Student: The target is the SecDF P1 head subdomain domain-containing protein, from bacteria.

Target sequence: MRIWPGQFNLYFAPALALALLCGCQTDKNKSAVAALRVHIEVTVPTATSQTVSILRSTPMLATILTEAILTEADIAGARIINAPGGFALQIQFNENAAWILEQYSAANPGKHFAIFGQWGEKLKDGRWLSAPLITRRIADGVLTFTPDASRDEMDNLVLGLNNVAQKIRKGQLKTFR

Starting binder: QRRYEFSSNTMSPTALALILYYLFEERRRRNDGGGEELSAEDLEEIEELAQQYRRDGRVVIEV

Computed backbone of the complex, before any changes:
Amino acid sequence: MRIWPGQFNLYFAPALALALLCGCQTDKNKSAVAALRVHIEVTVPTATSQTVSILRSTPMLATILTEAILTEADIAGARIINAPGGFALQIQFNENAAWILEQYSAANPGKHFAIFGQWGEKLKDGRWLSAPLITRRIADGVLTFTPDASRDEMDNLVLGLNNVAQKIRKGQLKTFR
Amino acid sequence: QRRYEFSSNTMSPTALALILYYLFEERRRRNDGGGEELSAEDLEEIEELAQQYRRDGRVVIEV
């Protein structure tokens, strides 16, 4: 009887490699997380404020409250939108956070928000993304800004923020205020 | 065991909780052979650590 050595092994190798690739990418997308903090600028430095540098190419110094006024726990959703010269981030806050955003925007015309983002595995990547000027009251819970980051970085941020928002809606993540 | 230190000037308590869920799942994979969800005791420990972090502005964790 003639034996066909190695034929069975040839069929296993491609299937095994394919299965590993599919599983690995699916797990990473489902597990992606991100964080975002919004801080308010203050005029007079205090024990609860700090000075940070924002925008890597044209840095500005902002003195901000150390404690964030809004975080990723307050976000209902995020997306990238087209904007002149590239793209912008659009952050939709939930109903309670929209009220907070309105109060701070109404009370602080001429000051800046300061926005810090974290992304990547174990939130290892992070940067001050923007310091948008407060020119008007924001009543719709939407914060839009041009981030100091690449499109690829912000794709990861948006994926992670939306995953976190979904976990919160499903009761799979407890928020701590 | 691995040791981590976190402070409030780098992340929110909710962001810490995201990292703790990951680290505690990794610990269970090392100890229990993987595949199991976090126990109620694990979740209580995560909540206690997040509350300590909220109070103190820092926490040190070994997992």

Tutor: All structures and binding outcomes here are computed predictions, not laboratory measurements.

Student: Are M11T, Y22W and E26W in the binder worth keeping? Tyr22 hydrogen-bonds to target Glu121 and rests against Lys122. Met11 and Glu26 only graze the target.

Tutor: No, predicted binding falls sharply, and no reliable pose emerges. Two bulky tryptophans may crowd the target's Lys122 loop.

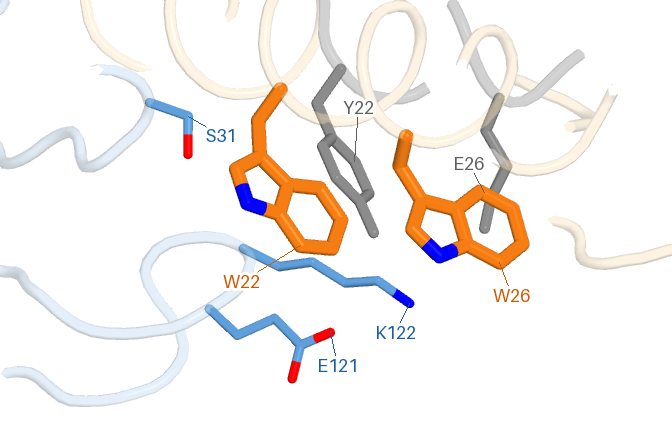
Y22W and E26W near target Glu121 and Lys122, with old side chains gray, new ones orange and target residues blue. These views use one predicted model apiece and draw its polar contacts as dashes; the discussion ignores those that don't recur across predictions.

Student: Keep, cut or indifferent on R2I, M11I, A50F and R54K? Arg2 lies near target Lys122, Ala50 meets Phe176, and Arg54 hydrogen-bonds to Arg177's backbone.

Tutor: Cut; modelled binding is far worse, with no dependable placement. Phenylalanine may not fit where alanine met target Phe176.

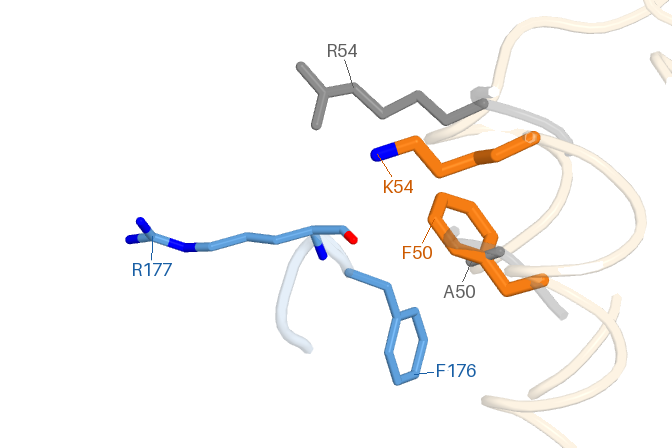
R54K and A50F beside target Phe176 and Arg177.

Student: Should Y4I, T14S, L18K and E47R help? Tyr4 grazes target Lys122, Thr14 meets Glu72, Leu18 contacts Val33, Val164 and Leu173, and Glu47 pairs with Lys174.

Tutor: No, expect a large decline. The pose becomes uncertain, plausibly because Lys18 brings charge into a hydrophobic patch and Arg47 repels target Lys174.

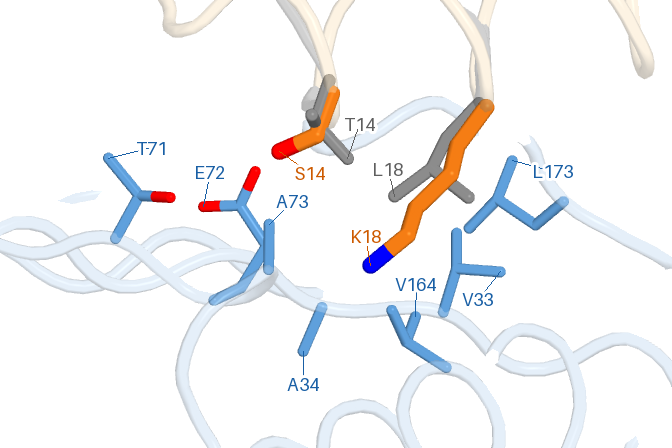
L18K and T14S overlaid on the parent's pose, near target Val33, Glu72 and Val164.

Student: Would P13L, L18V and I19L be worth adopting? Pro13 skims target Phe176, Leu18 occupies that hydrophobic patch, and Ile19 contacts Lys122 and Leu123.

Tutor: Yes, predicted binding improves greatly, making this the parent. The pose shifts: Leu13 meets target Phe176, Val18 keeps Val33 and Val164, and Leu19 keeps Lys122. The first helix may seat better, though no single substitution can take credit.

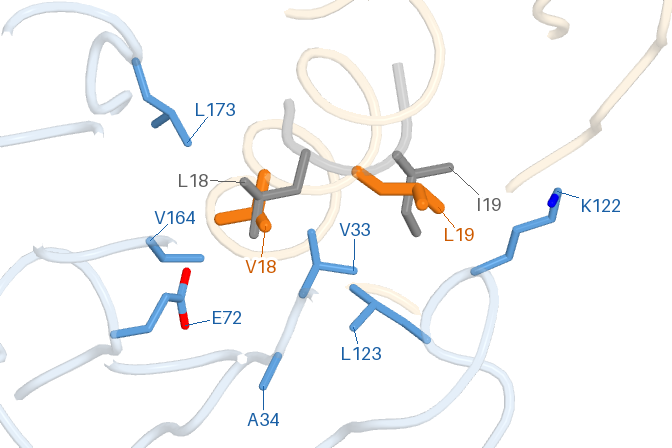
L18V and I19L near target Val33, Lys122, Leu123 and Val164.

Student: Your call on R29K? Arg29 has no lasting target contact.

Tutor: Cut; computed binding worsens. Lys29 makes none either, while binder Tyr4 loses target Lys122 and Tyr21 loses Gln172. The contacts don't explain why.

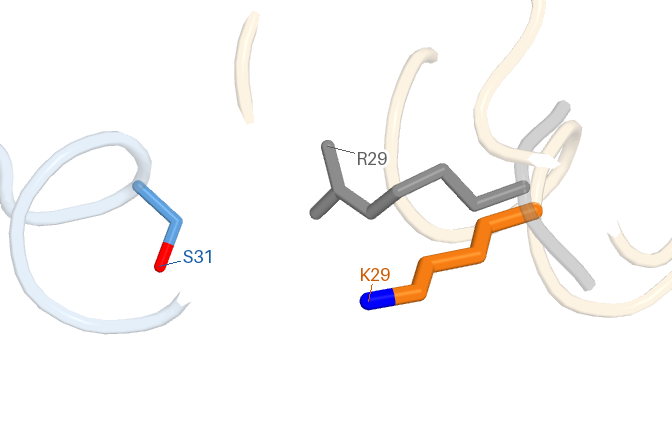
R29K near target Ser31.

Student: Should we expect gains from T14S, A15G and A50R? Thr14 rests on target Thr71, both it and Ala15 hydrogen-bond with Glu72, and Ala50 meets Phe176.

Tutor: No, expect a steep decline. The new residues keep those contacts, but binder Leu13, Glu47 and Arg54 lose interactions with target Phe176, Lys174 and Arg177, respectively. Arginine may disturb that positively charged tail, and glycine may loosen the helix.

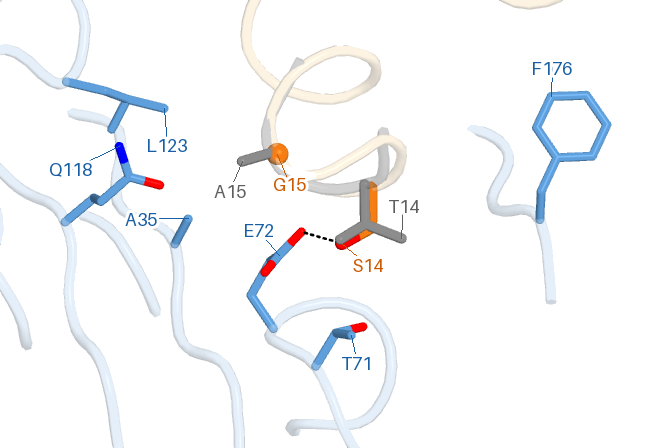
T14S and A15G near target Thr71 and Glu72.

Student: Is A15E worth keeping alone? Ala15 has that backbone hydrogen bond with target Glu72.

Tutor: No, predicted binding drops heavily, leaving no trustworthy pose. Glutamate is probably too large here, and may repel target Glu72.

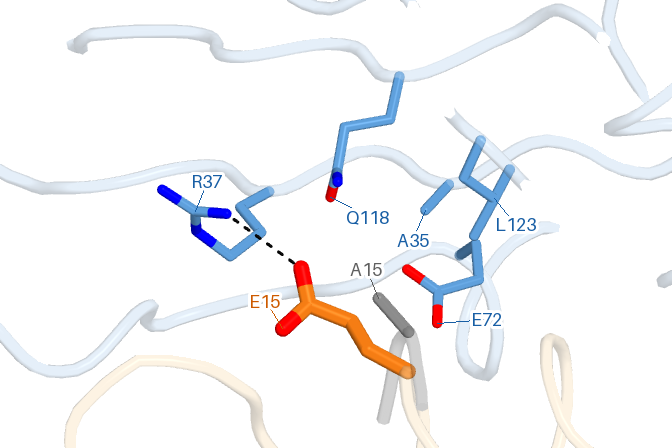
A15E near target Ala35, Glu72, Gln118 and Leu123.

Student: Keep or cut M11Q, A17P, Y22F and I46V? Met11 contacts target Leu123, Ala17 and Ile46 flank Phe176, and Tyr22 now lies on Ser31 and Val33.

Tutor: Cut; modelled binding is much worse. Gln11 hydrogen-bonds to target Gln118 and Phe22 spreads onto Val164 and Lys167, but Pro17 and Val46 largely abandon Phe176. Proline probably distorts the helix too.

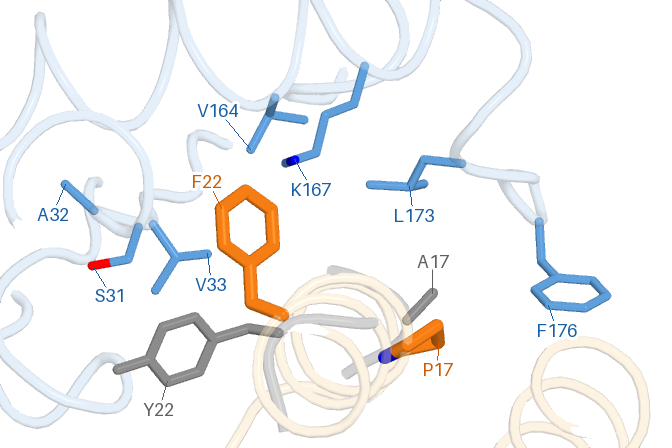
Y22F and A17P near target Val33, Lys167 and Phe176.

Student: Should Y22A improve things? It removes the ring lying against target Ser31 and Val33.

Tutor: Yes, improvement is expected, and this becomes the parent. Ala22 still touches target Val33, suggesting that a methyl group suffices and the ring fitted awkwardly.

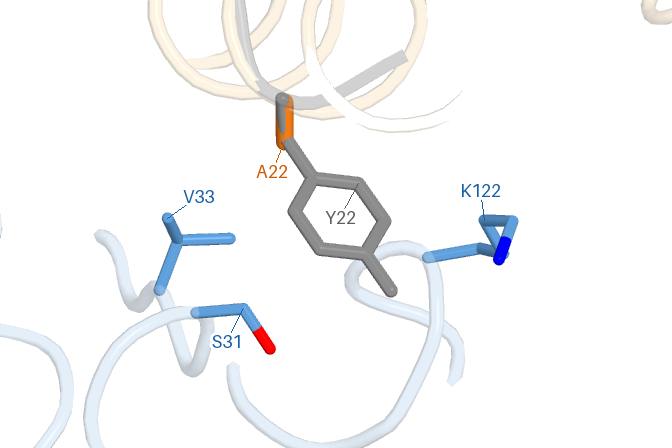
Y22A near target Ser31, Val33 and Lys122.

Student: Are T14I, Y21F, L23E and E47F worth having? Thr14 hydrogen-bonds to target Glu72 and Tyr21 to Lys174's backbone. Leu23 contacts Lys122, and Glu47 pairs with Lys174.

Tutor: No, predicted binding is far weaker, with no convincing pose. Removing two hydroxyls and a salt bridge probably sacrifices the polar interactions that position the binder.

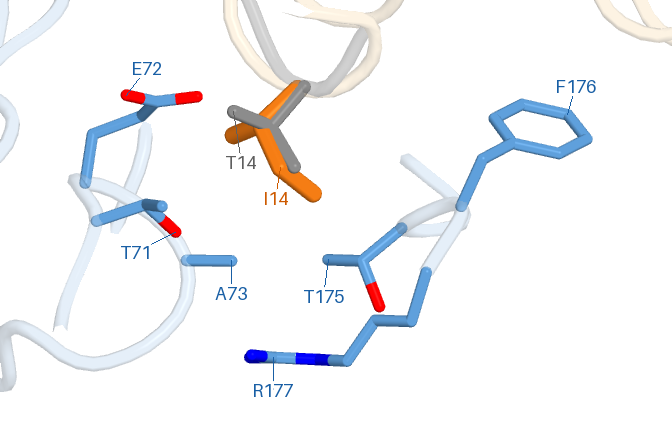
T14I overlaid on the parent's pose, near target Thr71, Glu72 and Phe176.

Student: What's the verdict on R2K, L13F, E26Q and R29L? Leu13 meets target Phe176, Glu26 forms a salt bridge with Lys122, Arg29 brushes Ser31, and Arg2 has no stable partner.

Tutor: Cut; computed binding worsens greatly. Phe13 retains target Phe176, but binder Ile46 loses it. Gln26 gives up its salt bridge, as does binder Glu25 with target Lys167. These losses may add up.

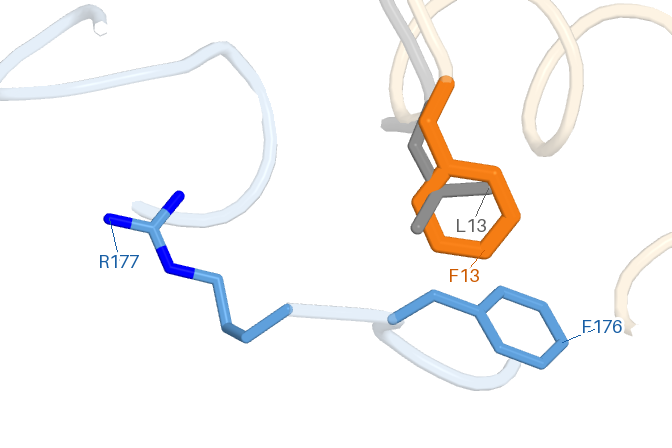
L13F beside target Phe176 and Arg177.

Student: Would you expect V18L, A22W and E37T to help? Val18 sits against target Val33, Glu72 and Val164, Ala22 touches Val33, and Glu37 grazes Gln172.

Tutor: No, expect a large decline and no reliable pose. Restoring bulk at both 18 and 22 probably holds the helix away from the target.

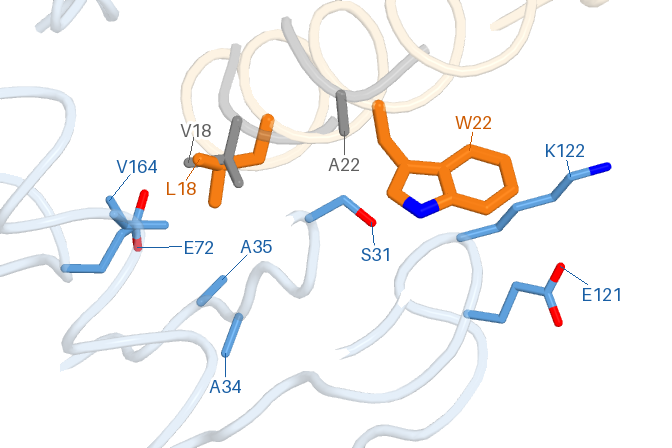
V18L and A22W near target Ser31, Glu72, Lys122 and Val164.

Student: Is E26K worth adopting? Glu26 pairs with target Lys122.

Tutor: No, predicted binding declines. Lys26 finds no lasting partner, which suggests the lost charge pairing is useful.

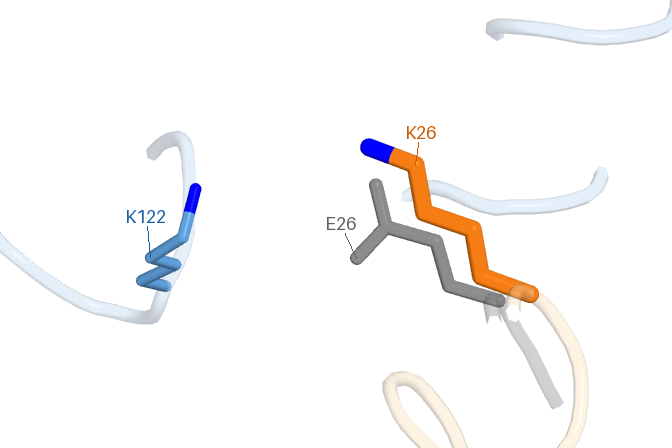
E26K beside target Lys122.

Student: Keep, cut or indifferent on V18M? Val18 nestles among target Val33, Glu72 and Val164.

Tutor: Cut; modelled binding is far worse. Met18 reaches target Leu173, but binder Thr14 loses Thr71 and its hydrogen bond to Glu72. The longer side chain seems to displace the helix, so being hydrophobic isn't enough.

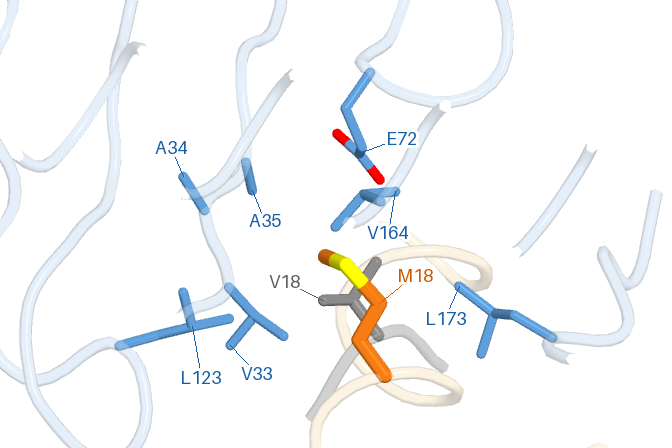
V18M near target Val33, Glu72, Val164 and Leu173.

Student: Should T10E, T14S, E25D and L43Q improve the binder? Thr10 skims target Gln118, Thr14 holds Thr71 and Glu72, Glu25 pairs with Lys167, and Leu43 has no regular contact.

Tutor: Yes, improvement is expected, giving a new parent. Ser14 preserves threonine's contacts, Glu10 and Asp25 have no stable partners, and Gln43 hydrogen-bonds to target Gln172's backbone. Binder Val18 gains target Leu123, while Tyr21 trades Lys174 for Lys167. The new bond may help, but its effect isn't isolated.

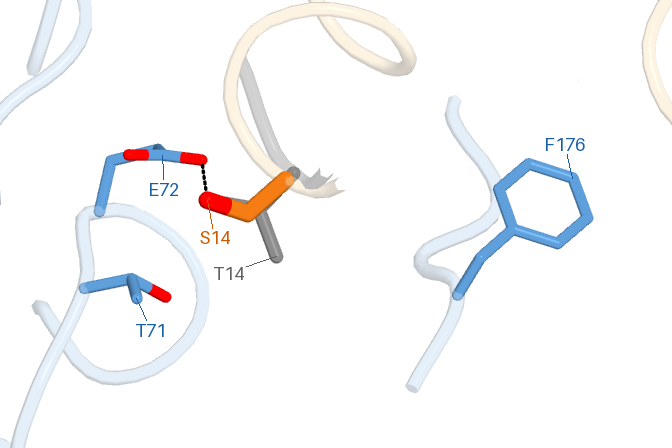
T14S near target Thr71, Glu72 and Phe176.

Student: Are M11L, D32G and A40D worth keeping? Met11 grazes target Gln118, and the other two make no sustained contact.

Tutor: Not especially; predicted binding barely changes, so the parent stays. The replacements are similarly peripheral, which probably explains it, although binder Val18 loses target Leu123.

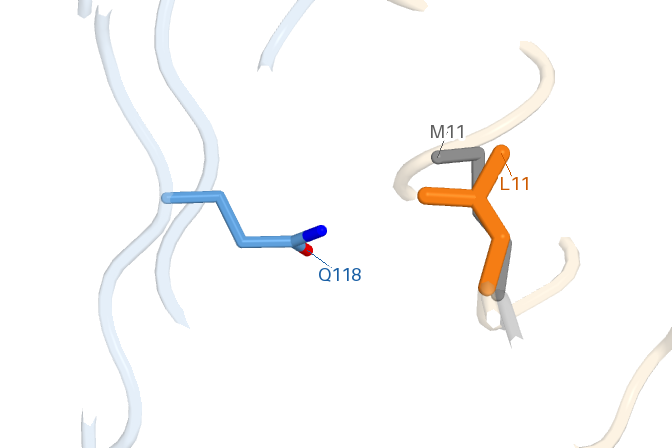
M11L near target Gln118.

Student: Your call on F6L with M11L and D32G? Phe6, like Asp32, doesn't engage the target, and Met11 only brushes it.

Tutor: Indifferent; computed binding is about level, and the parent stands. Leu11 skims target Gln118 and Leu123, and binder Glu37 loses a hydrogen bond to Gln172, apparently at little cost.

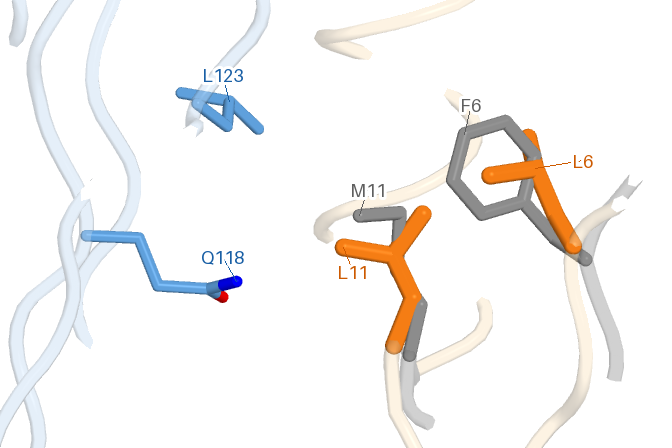
M11L and F6L near target Gln118 and Leu123.

Student: Should we expect better from M11I, A15K, L19I and Y21A? Met11 and Ala15 lightly touch target Gln118, Leu19 meets Lys122, and Tyr21 lies across Lys167, Gln172 and Leu173.

Tutor: No, expect a large decline. Lys15 hydrogen-bonds to target Gln118 but approaches positively charged Arg37. Ile19 adds Leu123, while Ala21 keeps only Lys167. Crowding at 15 and the missing ring are plausible causes.

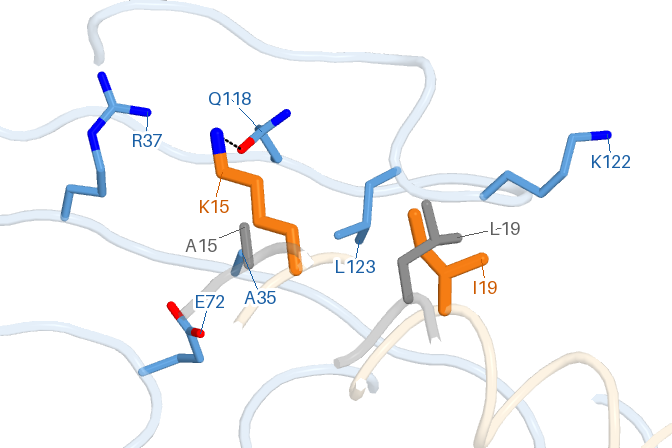
A15K and L19I near target Arg37, Gln118, Lys122 and Leu123.

Student: Would A17I, V18A and L19F be worth adopting? Ala17 meets target Phe176, Val18 contacts Val33, Glu72, Leu123 and Val164, and Leu19 rests on Lys122.

Tutor: No, predicted binding falls sharply. Ile17 adds target Leu173 and Phe19 keeps Lys122, but Ala18 hardly reaches the hydrophobic patch and may leave it underfilled.

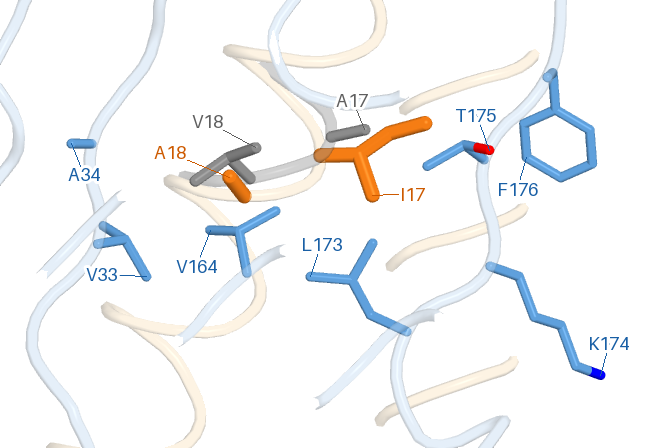
V18A and A17I near target Val33, Val164, Leu173 and Phe176.

Student: Which candidate is best overall?

Tutor: The one carrying T10E, P13L, T14S, L18V, I19L, Y22A, E25D and L43Q. Its interface is confidently modelled, and its predicted binding is far better than the starting binder's.

Final binder: QRRYEFSSNEMSLSALAVLLYALFDERRRRNDGGGEELSAEDQEEIEELAQQYRRDGRVVIEV

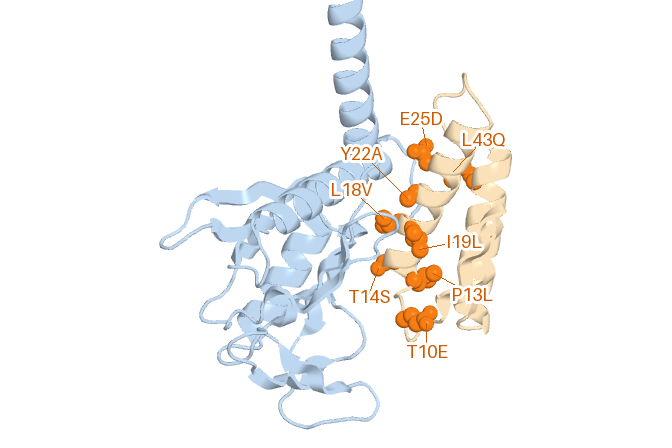
The final complex, with the target pale blue, the binder pale orange and side chains that differ from the start as orange spheres.

Student: What does this target want from a binder?

Tutor: The predictions favor a closely seated first helix, with compact valine at 18 against target Val33, Leu123 and Val164, and small alanines at 15 and 22. A hydroxyl at 14 bonds to target Glu72, and Tyr21 covers Lys167, Gln172 and Leu173. Nonpolar binder residues Leu13, Ala17, Ile46 and Ala50 surround target Phe176, while Leu19 and Leu23 lie along Lys122.

Around this core, they favor acidic Glu26 and Glu47 opposite target Lys122 and Lys174, with Gln43 and Arg54 bonding to the backbone of target Gln172 and Arg177.

Single substitutions argue against glutamate at 15, methionine at 18, tyrosine at 22, and lysine at 26 or 29. Less certainly, because they come with other changes, avoid proline at 17, bulk at 50, and losing Tyr21's ring or Glu47's charge.